The starting design is an antibody Fv directed at the transcriptional activator HlyU from Alphaproteobacteria. Every structure and binding outcome described here is a computational prediction, and none has been measured.

Target sequence: MSFWKTLFGGKSAAHSTAAKTSPPEAYNGFTIRAAPFKADAQYQAAGFIEKEIAGVRKEHHFIRADFFASYDDAVTFSLTKARQIIDLQGDRVFD

Starting design: VH: QVQLVQSGAEVKKPGASVKVSCKAFGYTFIDYNIHWVRQAPGQGLEWVGWIFPLIGSTNYAQKFQGRVTMTRDTSISTAYMELSRLRSDDTAVYYCAREDVGIIASSIWGQGTMVTVSS VL: DIQMTQSPSSVSASVGDRVTIACRASESISNSLNWYQQRPGKAPQLLIYAASRLQSGVPSRFSGSGSGTDFTLTINSLQPEDFATYYCQQVGLYPLTFGGGTKLEIK

Here is the predicted structure of the unmutated complex.
Amino acid sequence: MSFWKTLFGGKSAAHSTAAKTSPPEAYNGFTIRAAPFKADAQYQAAGFIEKEIAGVRKEHHFIRADFFASYDDAVTFSLTKARQIIDLQGDRVFD
Amino acid sequence: QVQLVQSGAEVKKPGASVKVSCKAFGYTFIDYNIHWVRQAPGQGLEWVGWIFPLIGSTNYAQKFQGRVTMTRDTSISTAYMELSRLRSDDTAVYYCAREDVGIIASSIWGQGTMVTVSS
Amino acid sequence: DIQMTQSPSSVSASVGDRVTIACRASESISNSLNWYQQRPGKAPQLLIYAASRLQSGVPSRFSGSGSGTDFTLTINSLQPEDFATYYCQQVGLYPLTFGGGTKLEIK
């Protein structure tokens, strides 16, 4: 029982951290990913904005209070918002 | 230049409906939420809801649920807000505003549309 | 709904003064707070987003601070054009809600 829990627990945690984004997309020198997550049988919009600046990988995580029944709609919304964030803020998104 | 231009002032009787338009210029209309915010004379600001034009999805403040409908026509880059069963306390200036900072904030506002509801 | 309590409701000040306006949320909203300026007869204008980030084109005499439930807007060296009503807005939870406003008047 304890061996079994340790094995599944470790893999589940690592898998959750790594696996829940849309494919990366290049945009104006940044990389963006949608990362909607399930909340109350819907998907809450969220995403990541990334860029390497001076050898350091910078990351901004945004979460919206917007819920969608469709995963694909949540992805579309999240990527659209990521592009807007970049268009308005540029590198300042990491401040 | 990025701009929102709203339809003109309206005078309505109680029980009627009003439809306010908000035409977008100078940016890709479908990519940005349009928020609607109202302000009764001498009062503060009140959020009504938003539409996301790419999908047509909406979010309304519960206070207006069942009386407000937000739509858009992507072919003419125009958002609409329709409010039905009007009453005197719906008298306000109605603004459209573009969400544009990647979080919920609006730097671009329409000029406002005065809606007067009087018997 | 999250209630936003804004104080004072009005303030009188002179050109060159430092003015501070407070905004309190009824529950934590992290940094999900905007500040708007509204001149009479005009649409609101965004000053500050994410509690402390200055909107492009806004003079550096404006600053915002706070997190959680307590937020402030500060105007350093008040200018004649700063006469307006100021609103905070929480954007952490729908429905979005505004503070009641602070009217800034010249002495």

Residues are numbered sequentially along each chain, not by an antibody scheme. The heavy chain lies along a target helix, with its F52 against target F77 and T80, its I55 against target D73, and its V101 against target L88. Heavy-chain N33 hydrogen-bonds to target K81, while heavy-chain E99 forms salt bridges with target R64 and K81. Light-chain Y94 meets a neighboring target loop at A65 and D66.

## Variant 1: heavy-chain I104→V

Heavy-chain I104→V, in CDR-H3, leaves predicted stability about unchanged. Isoleucine rests against target R64, whereas valine, one carbon smaller, makes no lasting contact. That contact therefore seems to contribute little, and the starting design remains the working design.

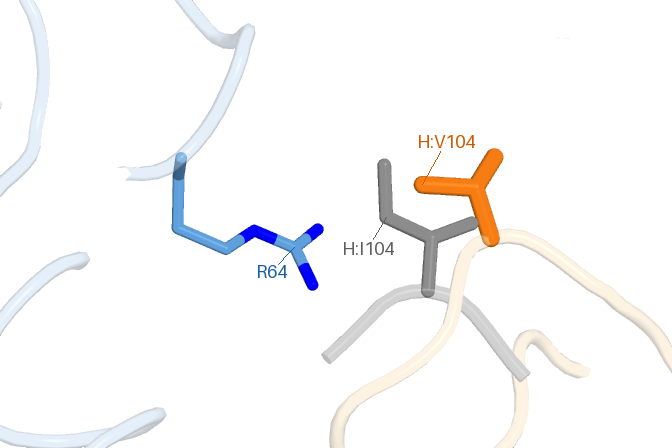
Heavy-chain I104→V near target R64, with the old side chain in gray, the new one in orange and the target in blue. These views use one predicted model apiece and draw its polar contacts as dashes; the text counts only contacts that most of the models share.

## Variant 2: heavy-chain F52→Y

With heavy-chain F52→Y in CDR-H2, the variant underperforms in silico. Phenylalanine lies against target F77 and T80, but the tyrosine version cannot be placed reliably. The added hydroxyl may be costly to bury without a hydrogen-bond partner. F52 stays.

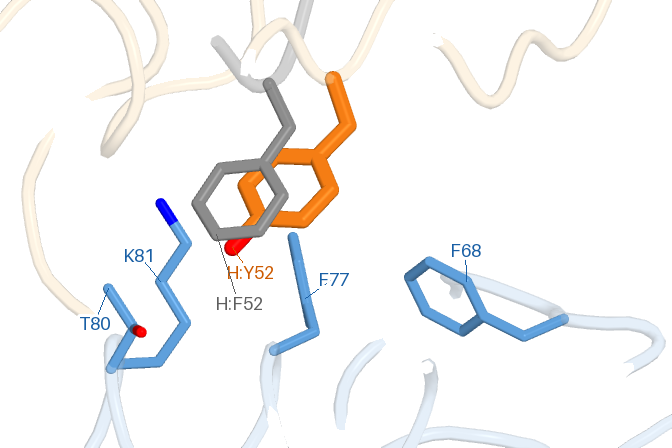
Heavy-chain F52→Y with target F68, F77, T80 and K81.

## Variant 3: heavy-chain D100→G

The CDR-H3 mutation heavy-chain D100→G makes little computed difference. Both residues only graze target Q84. Elsewhere, heavy-chain S57 gains contact with target F68 while heavy-chain V101 leaves target L88, changes that may offset each other. The mutation is not kept.

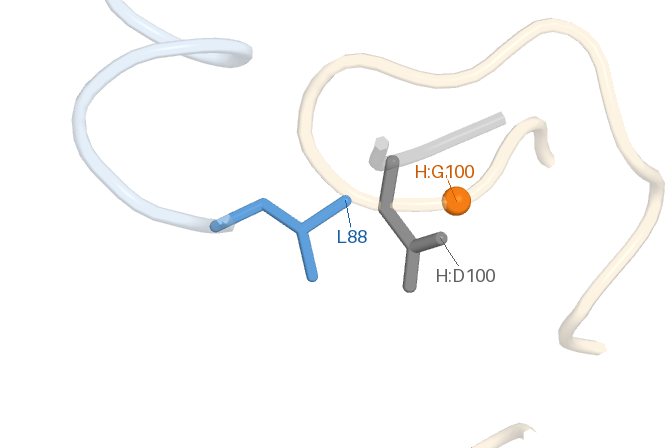
Heavy-chain D100→G with target L88.

## Variant 4: heavy-chain S57→A and I103→S

Together, heavy-chain S57→A and I103→S are predicted to stabilize the complex. In CDR-H2, alanine settles against target F68, which serine hardly reached, and a methyl group plausibly suits that ring better than a hydroxyl does. In CDR-H3, position 103 gives up a marginal contact with target R64. The whole pose also shifts, and neither mutation can be credited alone. Both enter the working design.

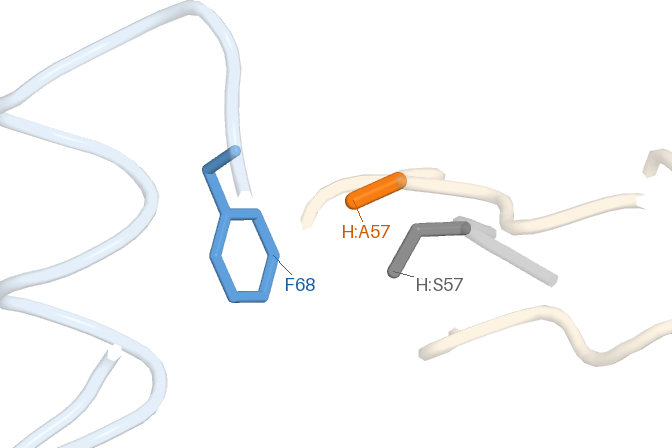
Heavy-chain S57→A with target F68.

## Variant 5: heavy-chain N33→F

Heavy-chain N33→F, in CDR-H1, is predicted to destabilize the complex severely. In the working design, asparagine touches target F77 and hydrogen-bonds to target K81. With phenylalanine, no dependable binding arrangement emerges. The ring cannot supply that hydrogen bond and may also crowd the site, so N33 is retained.

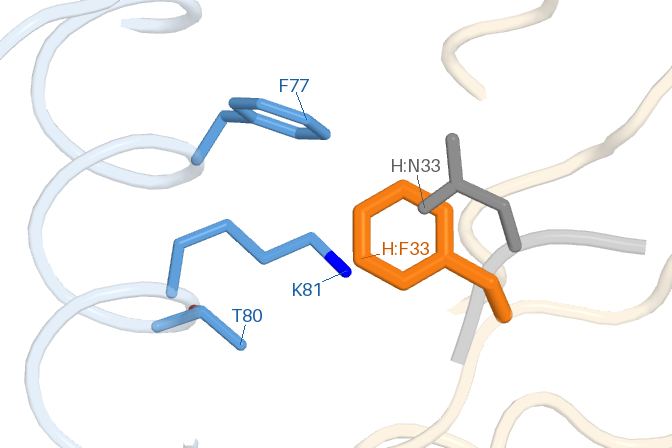
Heavy-chain N33→F with target F77, T80 and K81.

## Variant 6: light-chain Y94→D

Light-chain Y94→D, in CDR-L3, outperforms the working design in silico by a wide margin. Tyrosine lay against target A65 and D66 and hydrogen-bonded to the latter. Aspartate instead makes a backbone-to-backbone hydrogen bond with target A65 and also bonds to the backbone of target F67.

The heavy chain adjusts too. Its N33 switches its hydrogen bond from target K81 to D66, its D31 gains a backbone hydrogen bond with target K81, and its L54 and V101 lose contact with target T76 and Q84, respectively.

Light-chain D94 and heavy-chain E99 now sit near the negative charge of target D66, which would ordinarily be unfavorable. A reasonable inference is that the smaller residue lets the loops pair closely enough to outweigh this repulsion. The mutation is carried forward.

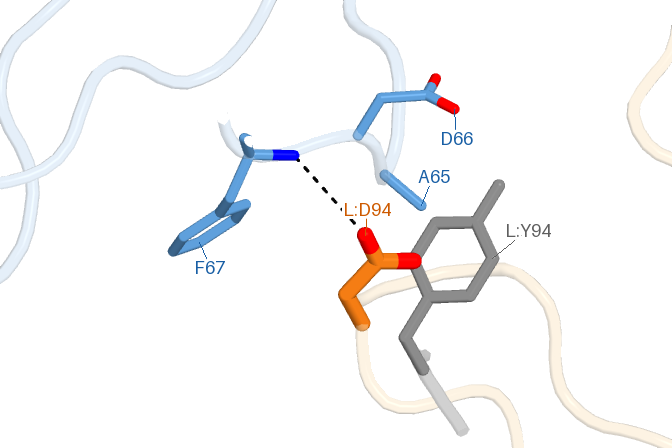
Light-chain Y94→D with target A65, D66 and F67.

## Variant 7: heavy-chain S103→Q

Predicted stability holds roughly level with heavy-chain S103→Q. Serine only brushes target R64, and the longer glutamine finds no consistent partner, suggesting that neither does much at the interface. The working design keeps serine.

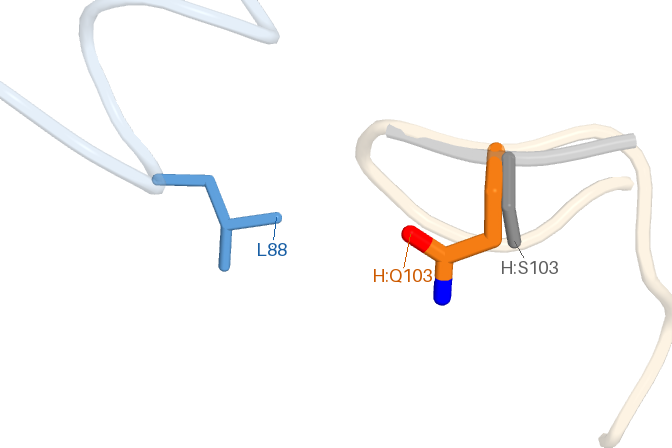
Heavy-chain S103→Q with target L88.

## Variant 8: heavy-chain N33→W

Heavy-chain N33→W underperforms badly in silico. Asparagine at this stage hydrogen-bonds to target D66 and touches target F77, while the tryptophan variant has no trustworthy placement. As with phenylalanine, a bulky ring seems ill suited to this largely polar site, and the mutation is dropped.

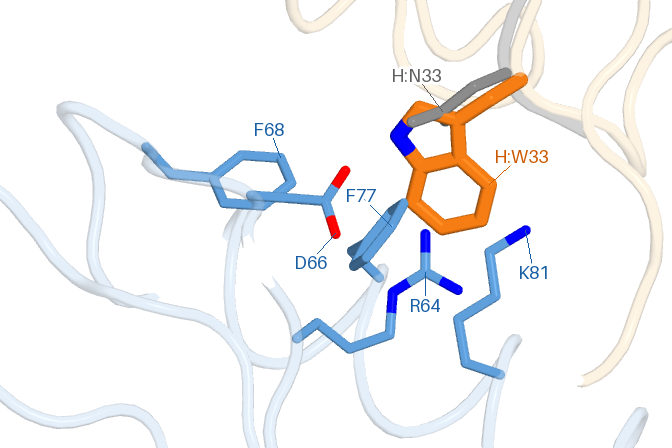
Heavy-chain N33→W, overlaid on the working design's pose, with target R64, D66, F68, F77 and K81.

## Variant 9: heavy-chain I55→W and I104→R

Pairing heavy-chain I55→W with I104→R is predicted to destabilize the complex greatly. In the working design, I55 of CDR-H2 contacts target D73, and I104 contacts target R64 and A65. The variant's pose is too uncertain to show new contacts. Tryptophan might be too large, or arginine might repel target R64, but the two effects cannot be separated. Neither mutation is kept.

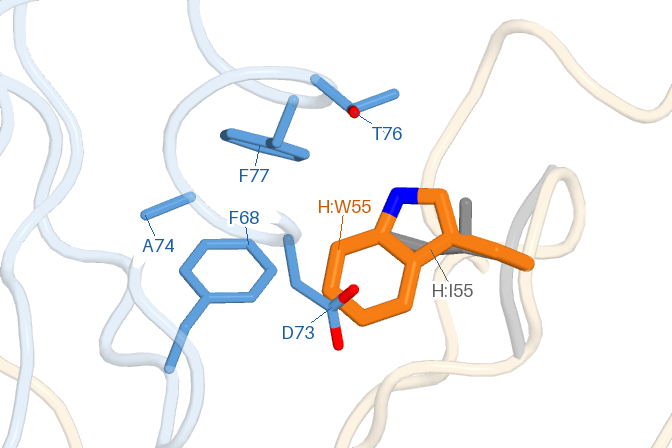
Heavy-chain I55→W, overlaid on the working design's pose, with target F68, D73, A74, T76 and F77.

## Variant 10: heavy-chain G102→I

Heavy-chain G102→I, in CDR-H3, is predicted to stabilize the complex substantially. Glycine scarcely reaches target L88, whereas isoleucine nestles against I85, L88 and Q89 on the target helix. Covering this partly hydrophobic patch is the likely benefit.

Next door, heavy-chain V101 gains a backbone hydrogen bond with target R64 and contacts target Q84, which heavy-chain Y32 releases. Heavy-chain I55 reaches target T76, and light-chain D94 no longer sits close to the charge of target D66. I102 joins the working design.

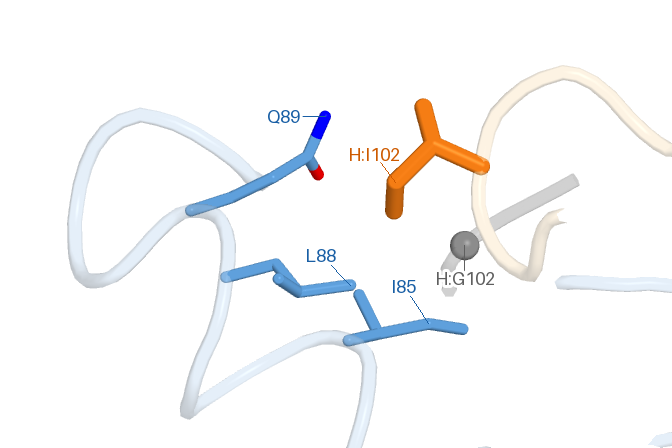
Heavy-chain G102→I with target I85, L88 and Q89.

## Variant 11: light-chain D94→F

The light-chain D94→F variant underperforms in silico. Phenylalanine leans on target Q42 and F67 but gives up both of aspartate's hydrogen bonds to the target backbone. Among other changes, light-chain L93 loses contact with target F67, while heavy-chain N59 gains a bond to that residue's backbone. The new contacts apparently do not replace the close pairing of the loops, so D94 stays.

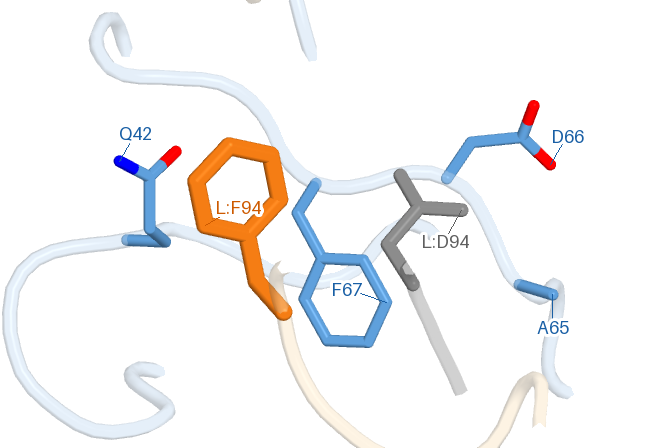
Light-chain D94→F with target Q42, A65, D66 and F67.

## Variant 12: heavy-chain N33→Q

Heavy-chain N33→Q performs on a par with the working design in silico. Glutamine preserves the contacts with target D66 and F77 and adds a hydrogen bond to target R64. However, heavy-chain V101 loses its own bond to that arginine, and light-chain D94 again approaches target D66. A longer amide appears to be tolerated without net benefit, and N33 remains.

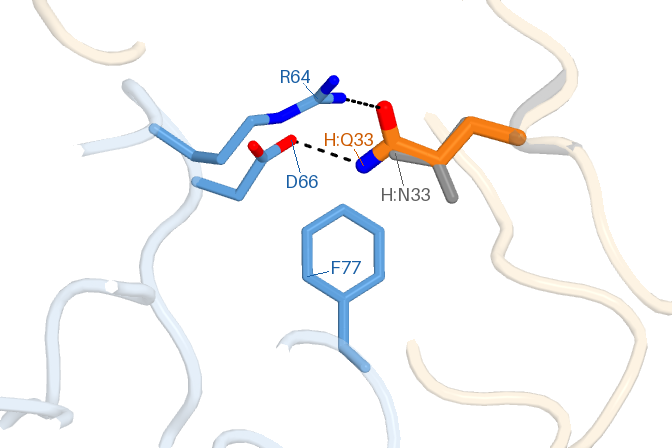
Heavy-chain N33→Q with target R64, D66 and F77.

## Variant 13: heavy-chain D31→K and light-chain S30→I

Combining heavy-chain D31→K with light-chain S30→I is predicted to destabilize the complex sharply. In CDR-H1, lysine keeps aspartate's contact with target T80 and its backbone hydrogen bonds with target K81 and Q84. In CDR-L1, position 30 has no stable target contact before or after.

The clearest loss is the salt bridge from heavy-chain E99 to target K81, although heavy-chain V101 gains contact with target I85. Added positive charge near target K81 could be responsible, but a light-chain contribution cannot be excluded. Both mutations are set aside.

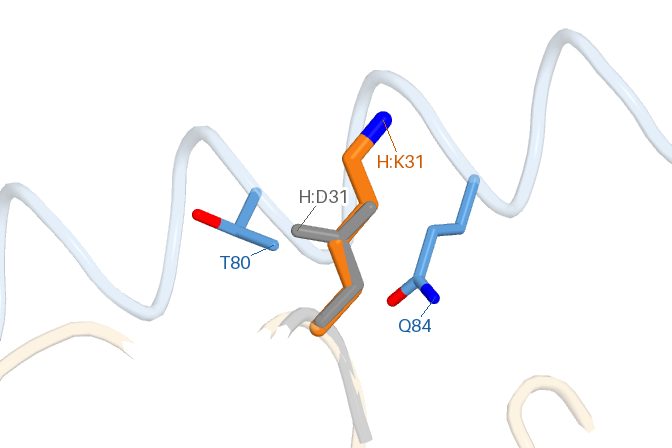
Heavy-chain D31→K with target T80 and Q84.

## Variant 14: heavy-chain V101→L and light-chain D94→Y

A variant carrying heavy-chain V101→L and light-chain D94→Y underperforms heavily in silico. Leucine retains valine's contacts with target R64, Q84 and L88. Tyrosine rests on target F67 and still bonds to its backbone, but loses the backbone pairing with target A65.

The pose shifts, and despite some new contacts, heavy-chain W50 leaves target D66, heavy-chain I102 leaves target I85, and heavy-chain E99 loses its salt bridge with target K81. Either larger side chain could be displacing the antibody. The working design is unchanged.

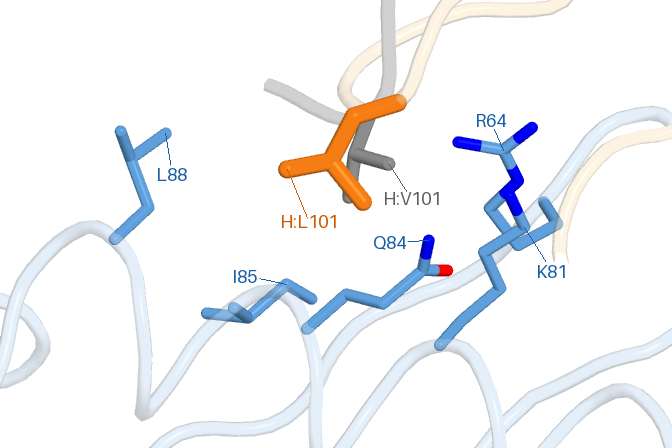
Heavy-chain V101→L with target R64, K81, Q84, I85 and L88.

## Variant 15: heavy-chain I55→D and I104→L

Heavy-chain I55→D and I104→L together are predicted to destabilize the complex strongly. I55 normally rests on target D73 and T76, and I104 on target R64, but this variant cannot be positioned with confidence. Repulsion between the new aspartate and target D73 is plausible, though leucine's different shape may also matter. Neither mutation is adopted.

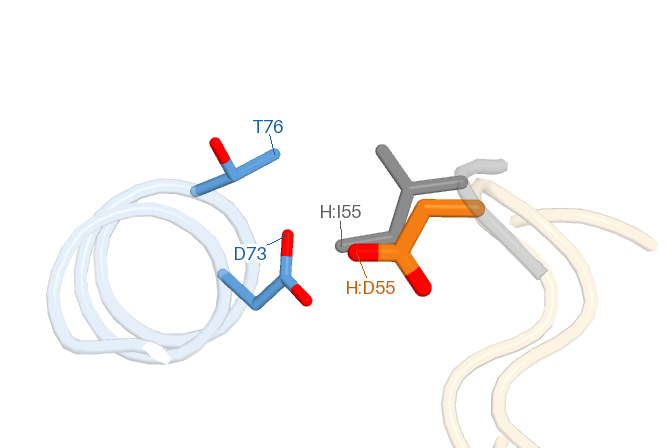
Heavy-chain I55→D with target D73 and T76.

## The final design

The best design is variant 10, which carries heavy-chain S57→A, G102→I and I103→S along with light-chain Y94→D. It far outperforms the starting design in silico, and its interface is predicted with confidence.

Final sequence: VH: QVQLVQSGAEVKKPGASVKVSCKAFGYTFIDYNIHWVRQAPGQGLEWVGWIFPLIGATNYAQKFQGRVTMTRDTSISTAYMELSRLRSDDTAVYYCAREDVISIASSIWGQGTMVTVSS VL: DIQMTQSPSSVSASVGDRVTIACRASESISNSLNWYQQRPGKAPQLLIYAASRLQSGVPSRFSGSGSGTDFTLTINSLQPEDFATYYCQQVGLDPLTFGGGTKLEIK

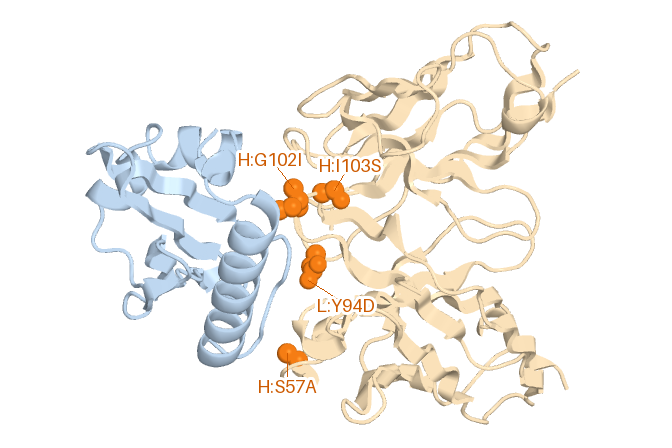
The final complex, with the target in pale blue, the binder in pale orange and side chains that differ from the start as orange spheres.

## What the predictions favor

Along the target helix, the predictions favor hydrophobic heavy-chain residues: F52 against target F77 and T80, I55 against target D73 and T76, V101 against target Q84 and L88, and especially I102 against target I85, L88 and Q89. Heavy-chain W50 and the small A57 cover target F68 in the adjoining loop.

Around the target's charged residues, they favor polar partners: heavy-chain E99 bridging target R64 and K81, and asparagine or glutamine at heavy-chain 33 bonding to target D66. At light-chain 94, they prefer aspartate, which pairs with the target loop's backbone at A65 and F67.

The predictions argue against aromatic rings at heavy-chain 33 and light-chain 94, and against tyrosine at heavy-chain 52. Tryptophan or aspartate at heavy-chain 55 and lysine at heavy-chain 31 also look risky, although that evidence comes only from paired mutations.